# Side-chain swaps in a nanobody modelled against a DUF982 protein

The target is a DUF982 domain-containing protein from Mesorhizobium. The binding site combines its N-terminal loop, neighbouring strands, and a C-terminal helix with the loop leading into it. Nothing here is measured: all structures and effects on binding are computed predictions.

Target sequence: MTAFMPVTLRFCDNKTMLVGSVADAAMALRHQWPDKTAPGYLEAARLVRLAVEGTCCPRPAFEAFREAARQQGILVAKPRSRAHEWLDAAASP

Starting nanobody (VHH) sequence: QVQLQESGGGLVQPGSSLRLSCAASGFTSDFAYMHWVRQAPGKGPEWVSIISSRDGSTNYATSVKGRFSISRDNPSKTLYLQMNSLRPEDSAVYYCAREDYIYRGGGYYEPSGAYRGQGTQVTVSS

Residues are numbered sequentially along each chain, not by an antibody scheme. In the starting model, the binder's CDR2 lies along target Met1 to Ala3, while CDR1 and CDR3 meet at target Leu18. Framework residues, including Val37, Pro45 and Trp47, cover the target helix around Trp86 and Ala90. Each mutant is built on and compared with the reference, the best design so far, which is initially the starting nanobody.

## 1. I50T and S57N

The CDR2 swaps I50T and S57N leave predicted binding essentially unchanged. Binder Ile50 rests against target Ala3, a contact the smaller, more polar threonine does not sustain. Binder Asn57 meets target Met1 and Ala3, as the serine does. Elsewhere, binder Tyr101 reaches target Pro6, and binder Lys65 no longer sits near the like charge of target Arg59, which may offset the lost packing. Neither swap is kept.

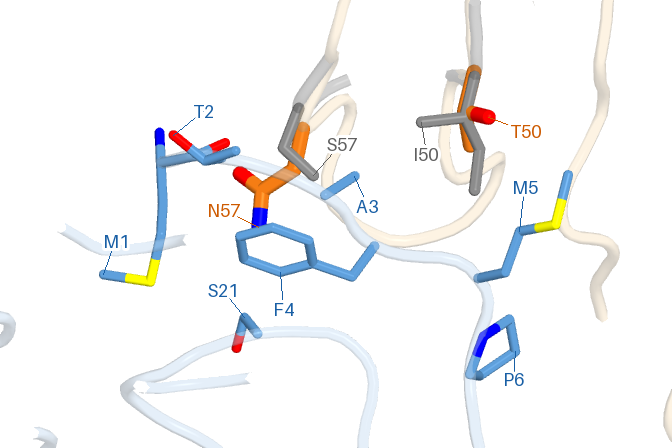
S57N and I50T beside target Met1 to Pro6, with old side chains in gray, new ones in orange and target residues in blue. Each close-up shows one of several predicted models, with close polar atoms joined by dashes; the text follows the consensus of the predictions, so the two can differ.

## 2. Y115H

With Y115H, in CDR3, the modelled interface neither improves nor deteriorates. Tyrosine and histidine alike only graze target Ala83, so the choice of ring probably matters little at this edge of the site. The reference stands.

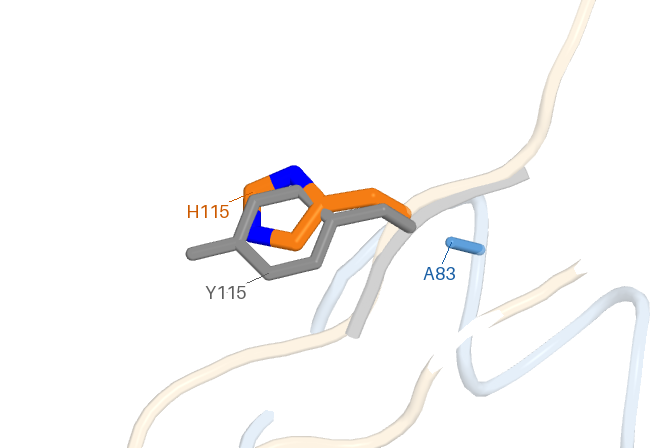
Y115H next to target Ala83.

## 3. Y33F

Y33F, in CDR1, makes no appreciable difference to predicted binding. Without its hydroxyl, the ring still lies against target Pro6 and also reaches Leu18, while CDR2 gives up some packing against target Thr2 and Ala3. The hydroxyl appears dispensable on this nonpolar patch, but the swap is not adopted.

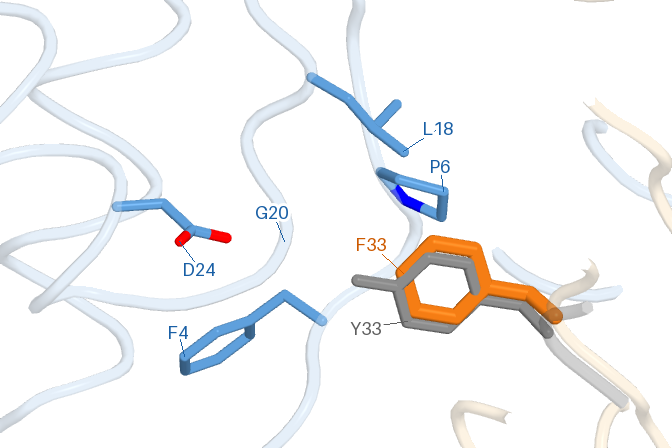
Y33F with target Pro6, Leu18 and Gly20.

## 4. R54K and Y108G

Combining R54K in CDR2 with Y108G in CDR3 gives a predicted gain. In the reference, binder Arg54 forms a salt bridge with target Asp24, and binder Tyr108 leans on target Thr16. Both contacts become marginal in the mutant. However, binder Glu110 gains a salt bridge to target Arg10, and binder Lys65 is no longer close to target Arg59. A flexible glycine may let CDR3 settle more favourably, although the effects of the two swaps cannot be separated. This mutant becomes the reference.

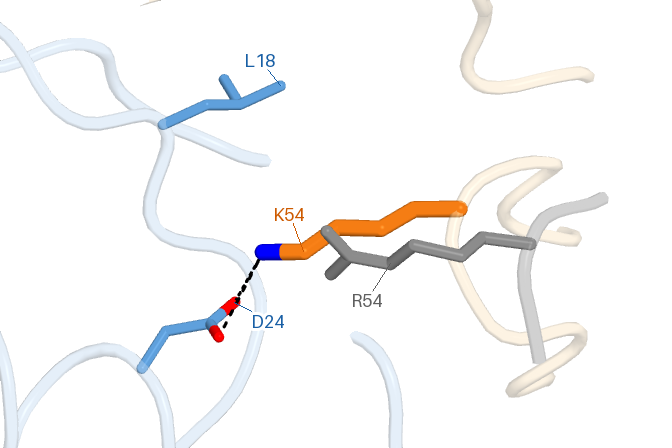
R54K near target Leu18 and Asp24.

## 5. N59D and Y101F

N59D in CDR2 and Y101F in CDR3 together produce a large predicted loss. In the reference, binder Asn59 lies against target Thr2 and Ala3 and hydrogen-bonds to the Ala3 backbone, while binder Tyr101 covers target Pro6 and Leu18. The mutant cannot be placed reliably, so its contacts are unknown. Aspartate adds a charge and lacks the amide's hydrogen-bond donor, a plausible cost, but the missing tyrosine hydroxyl could also matter. Both swaps are dropped.

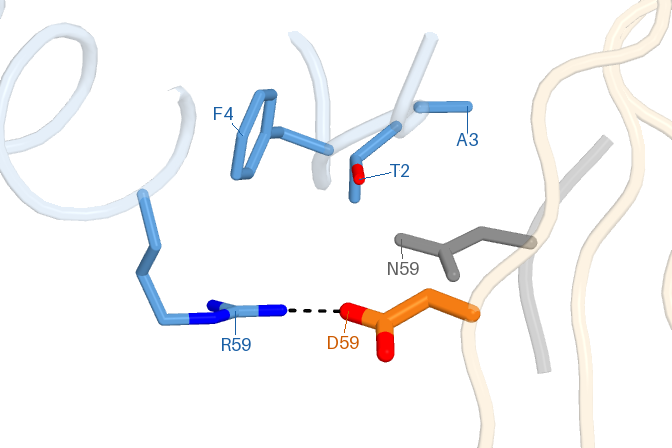
N59D with target Thr2, Ala3, Phe4 and Arg59.

## 6. E99T

The CDR3 swap E99T leaves the modelled interface about as favourable as before. Binder Glu99 forms a salt bridge with target Lys78 and touches Leu87, but also sits near the negative charge of target Asp88. Threonine retains only a glancing contact with Leu87. Losing an attraction and a repulsion together may roughly balance out. The reference keeps glutamate.

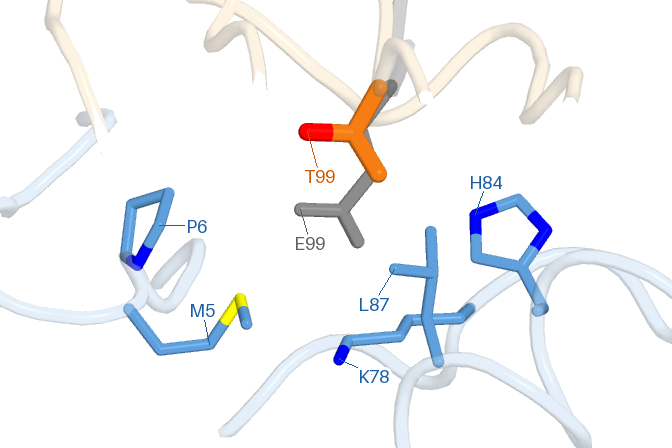
E99T among target Met5, Pro6, Lys78 and Leu87.

## 7. T58V

Predicted binding holds level with T58V, in CDR2. Threonine and valine both make a main-chain hydrogen bond to the backbone of target Ala3. That bond needs no side-chain hydroxyl, which probably explains why the similarly shaped valine is tolerated. The swap is not carried forward.

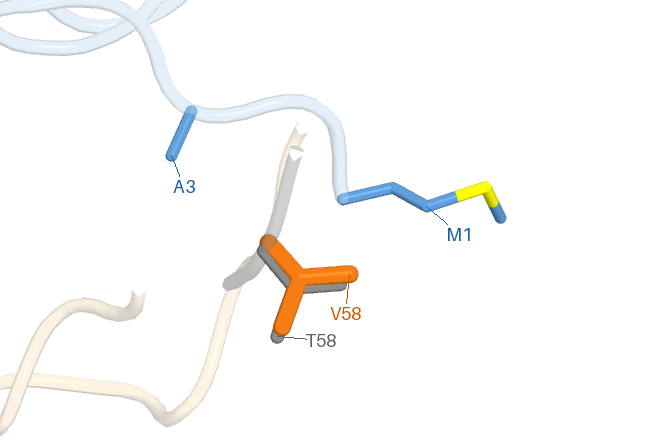
T58V alongside target Met1 and Ala3.

## 8. D55L and P111L

With D55L in CDR2 and P111L in CDR3, the modelled interface deteriorates sharply. Binder Asp55 only brushes target Met1, whereas binder Pro111 nestles against target Thr8 and Pro79. No dependable arrangement emerges for the mutant. Replacing proline may remove both a close fit and a restraint on the loop, though a cost from D55L cannot be excluded. The reference is retained.

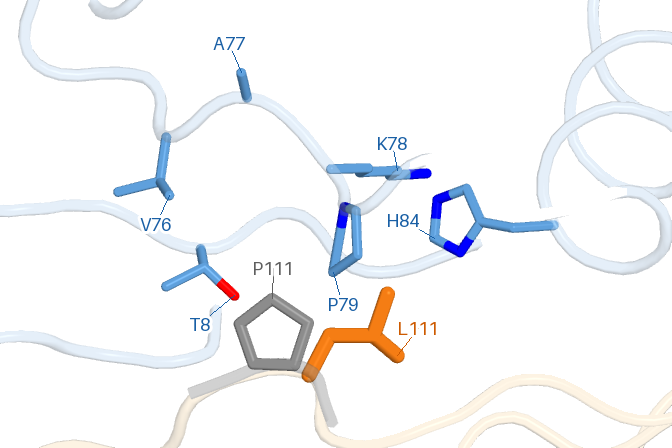
P111L with target Thr8, Val76, Lys78 and Pro79.

## 9. E99R

E99R, in CDR3, results in a predicted loss. The binder's glutamate pairs with target Lys78 and touches Leu87, but the arginine complex is too uncertain for contacts to be assigned. Because threonine is tolerated here, losing the salt bridge is unlikely to be the whole cause. A long, positive side chain may crowd the site or repel target Lys78. The swap is discarded.

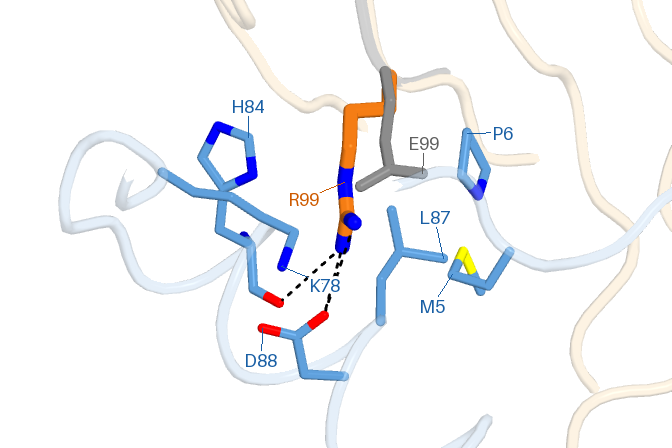
E99R near target Lys78, His84, Leu87 and Asp88.

## 10. A114V

With A114V, in CDR3, the modelled interface improves. Alanine and valine both sit against Ala83 and His84 of the target helix, and the larger, branched side chain may fill that space more fully. Elsewhere, binder Phe31 loses its contact with target Leu18. The mutant becomes the reference.

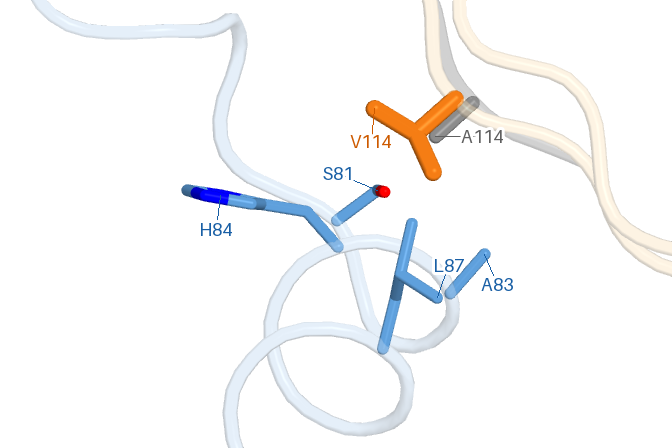
A114V with target Ser81, Ala83, His84 and Leu87.

## 11. F31V

The CDR1 swap F31V yields a large predicted gain. Binder Phe31 has no consistent target contact in the reference, whereas Val31 settles against target Leu18. A compact hydrophobic group seems to fit beside this leucine more readily than a bulky ring. The swap is carried forward into the new reference.

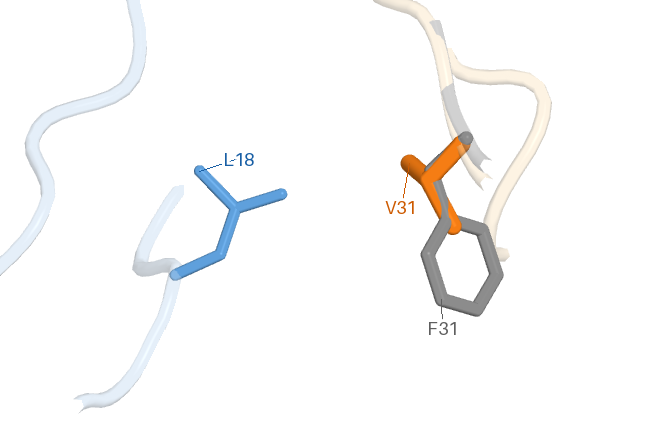
F31V beside target Leu18.

## 12. S112W and V114H

Together, the CDR3 swaps S112W and V114H cause a large predicted loss. Binder Ser112 skims target Pro79, and binder Val114 sits on target Ala83 and His84. The mutant has no trustworthy placement. Tryptophan may be too bulky for the loop, or the larger, more polar histidine may suit the helix surface poorly. Neither swap is kept.

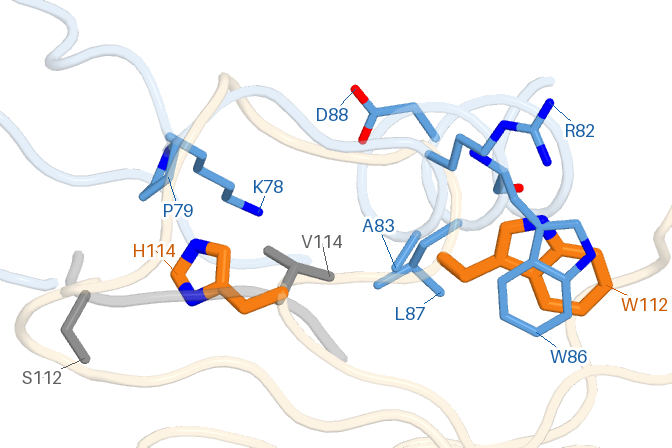
V114H and S112W, laid onto the earlier design's pose, near target Pro79, Ala83 and Leu87.

## 13. S57F and N59D

When CDR2 carries S57F and N59D, the modelled interface deteriorates severely. In the reference, binder Ser57 and Asn59 together cover target Met1 to Ala3; the mutant's binding geometry is unresolved. N59D recurs from mutant 5, which casts suspicion on aspartate, but neither mutant isolates it, and phenylalanine could itself crowd the target's N-terminus. The reference is unchanged.

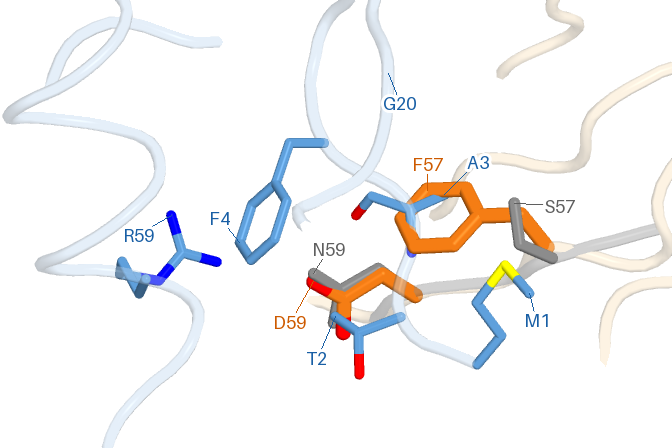
N59D and S57F, laid onto the earlier design's pose, with target Met1 to Phe4 and Arg59.

## 14. G108A

G108A, in CDR3, brings a predicted loss. Alanine presses against target Thr16, which glycine hardly reaches, yet the neighbouring binder Tyr109 loses its backbone hydrogen bond to that threonine. Even a methyl group may disturb the loop shape that supports this bond, outweighing the added packing. Glycine stays.

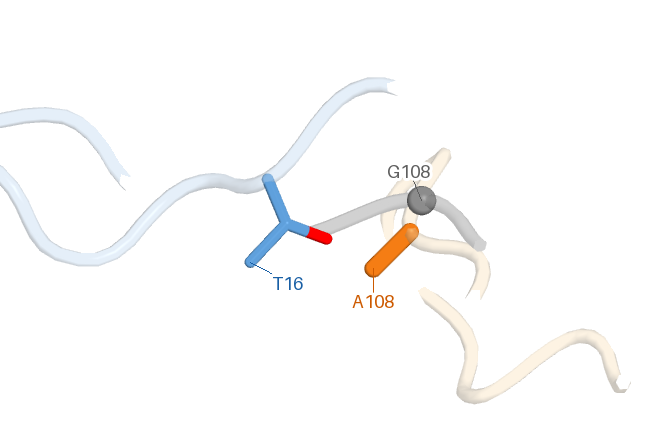
G108A next to target Thr16.

## 15. E99Y and G113Y

Introducing E99Y and G113Y into CDR3 leads to a large predicted loss. Binder Tyr99 keeps the contact with target Leu87 and adds Met5 and His84, but gives up Pro6 and the salt bridge to Lys78. Binder position 113 trades a faint contact with target Pro79 for one with His84.

Elsewhere, packing on the target helix increases, but binder Tyr33 loses target Leu18 and Gly20, and binder Tyr109 loses its hydrogen bond to target Thr16. The added bulk may shift the binder away from the strands, with either swap potentially responsible. Both are dropped.

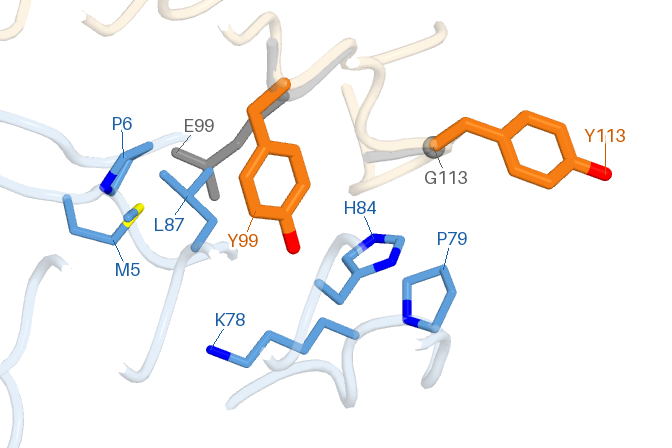
E99Y and G113Y among target Met5, Lys78, Pro79, His84 and Leu87.

## 16. G108Y and S112G

With G108Y and S112G, both in CDR3, the modelled interface deteriorates. Binder Tyr108 lies against target Lys15 and Thr16, where glycine makes little contact, while binder position 112 remains at the fringe of target Pro79. As with G108A, extra packing accompanies a poorer result, consistent with a preference for glycine at 108, although S112G may contribute. The reference stands.

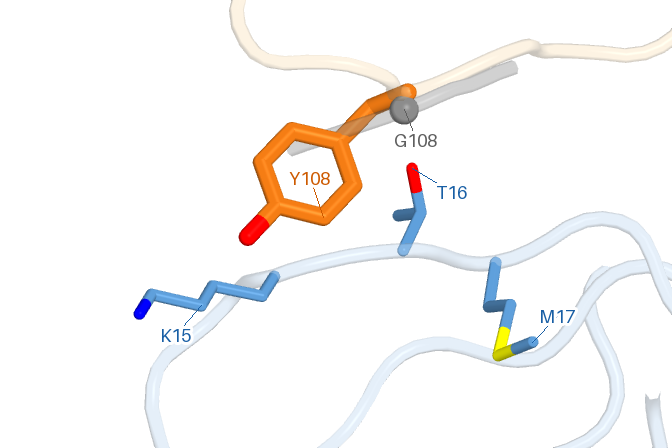
G108Y with target Lys15, Thr16 and Met17.

## Final design and the target's preferences

The best design is mutant 11, which carries F31V, R54K, Y108G and A114V. It shows a large predicted gain over the start, and its interface is modelled with confidence.

Final sequence: QVQLQESGGGLVQPGSSLRLSCAASGFTSDVAYMHWVRQAPGKGPEWVSIISSKDGSTNYATSVKGRFSISRDNPSKTLYLQMNSLRPEDSAVYYCAREDYIYRGGGGYEPSGVYRGQGTQVTVSS

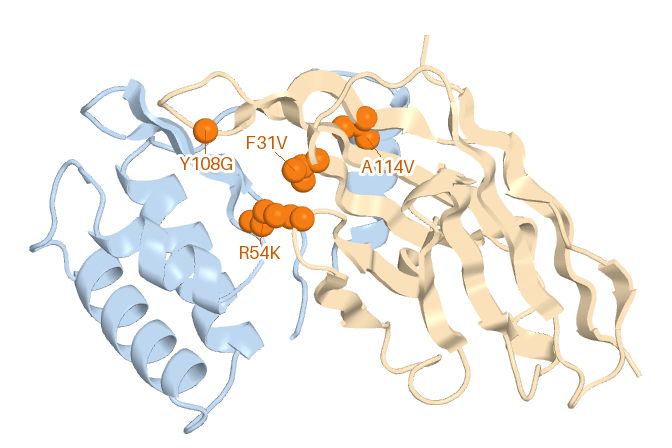
The whole final complex, with the target in pale blue, the binder in pale orange and side chains that differ from the start as orange spheres.

The predictions favor a binder that holds the target's N-terminus, strands and helix together. At the N-terminus, binder Ser57 and Asn59 provide close packing, and position 58 pairs through its backbone, accepting threonine or valine. Target Pro6 and Leu18 take nonpolar cover from the binder's aromatic rings at 33 and 101, and Leu18 is better served by valine than phenylalanine at binder position 31. The helix rests on framework Val37, Pro45, Trp47 and Tyr95, with valine preferred over alanine at CDR3 position 114.

Along the strands, the favored CDR3 has glycine at 108, backbone hydrogen bonds from Gly107 and Tyr109 to target Thr16, and Pro111 against target Thr8 and the nearby loop. In the final model, binder Lys54, Glu99 and Glu110 form salt bridges with target Asp24, Lys78 and Arg10, respectively, although threonine also serves at 99.

The predictions argue against arginine at binder position 99 and added bulk at 108. Aspartate at 59, replacement of Pro111 and large rings at 112 to 114 also warrant caution, though that evidence comes only from paired swaps. Overall, they favor compact hydrophobic side chains at 31 and 114 and intact backbone hydrogen bonds over larger residues that merely add contact.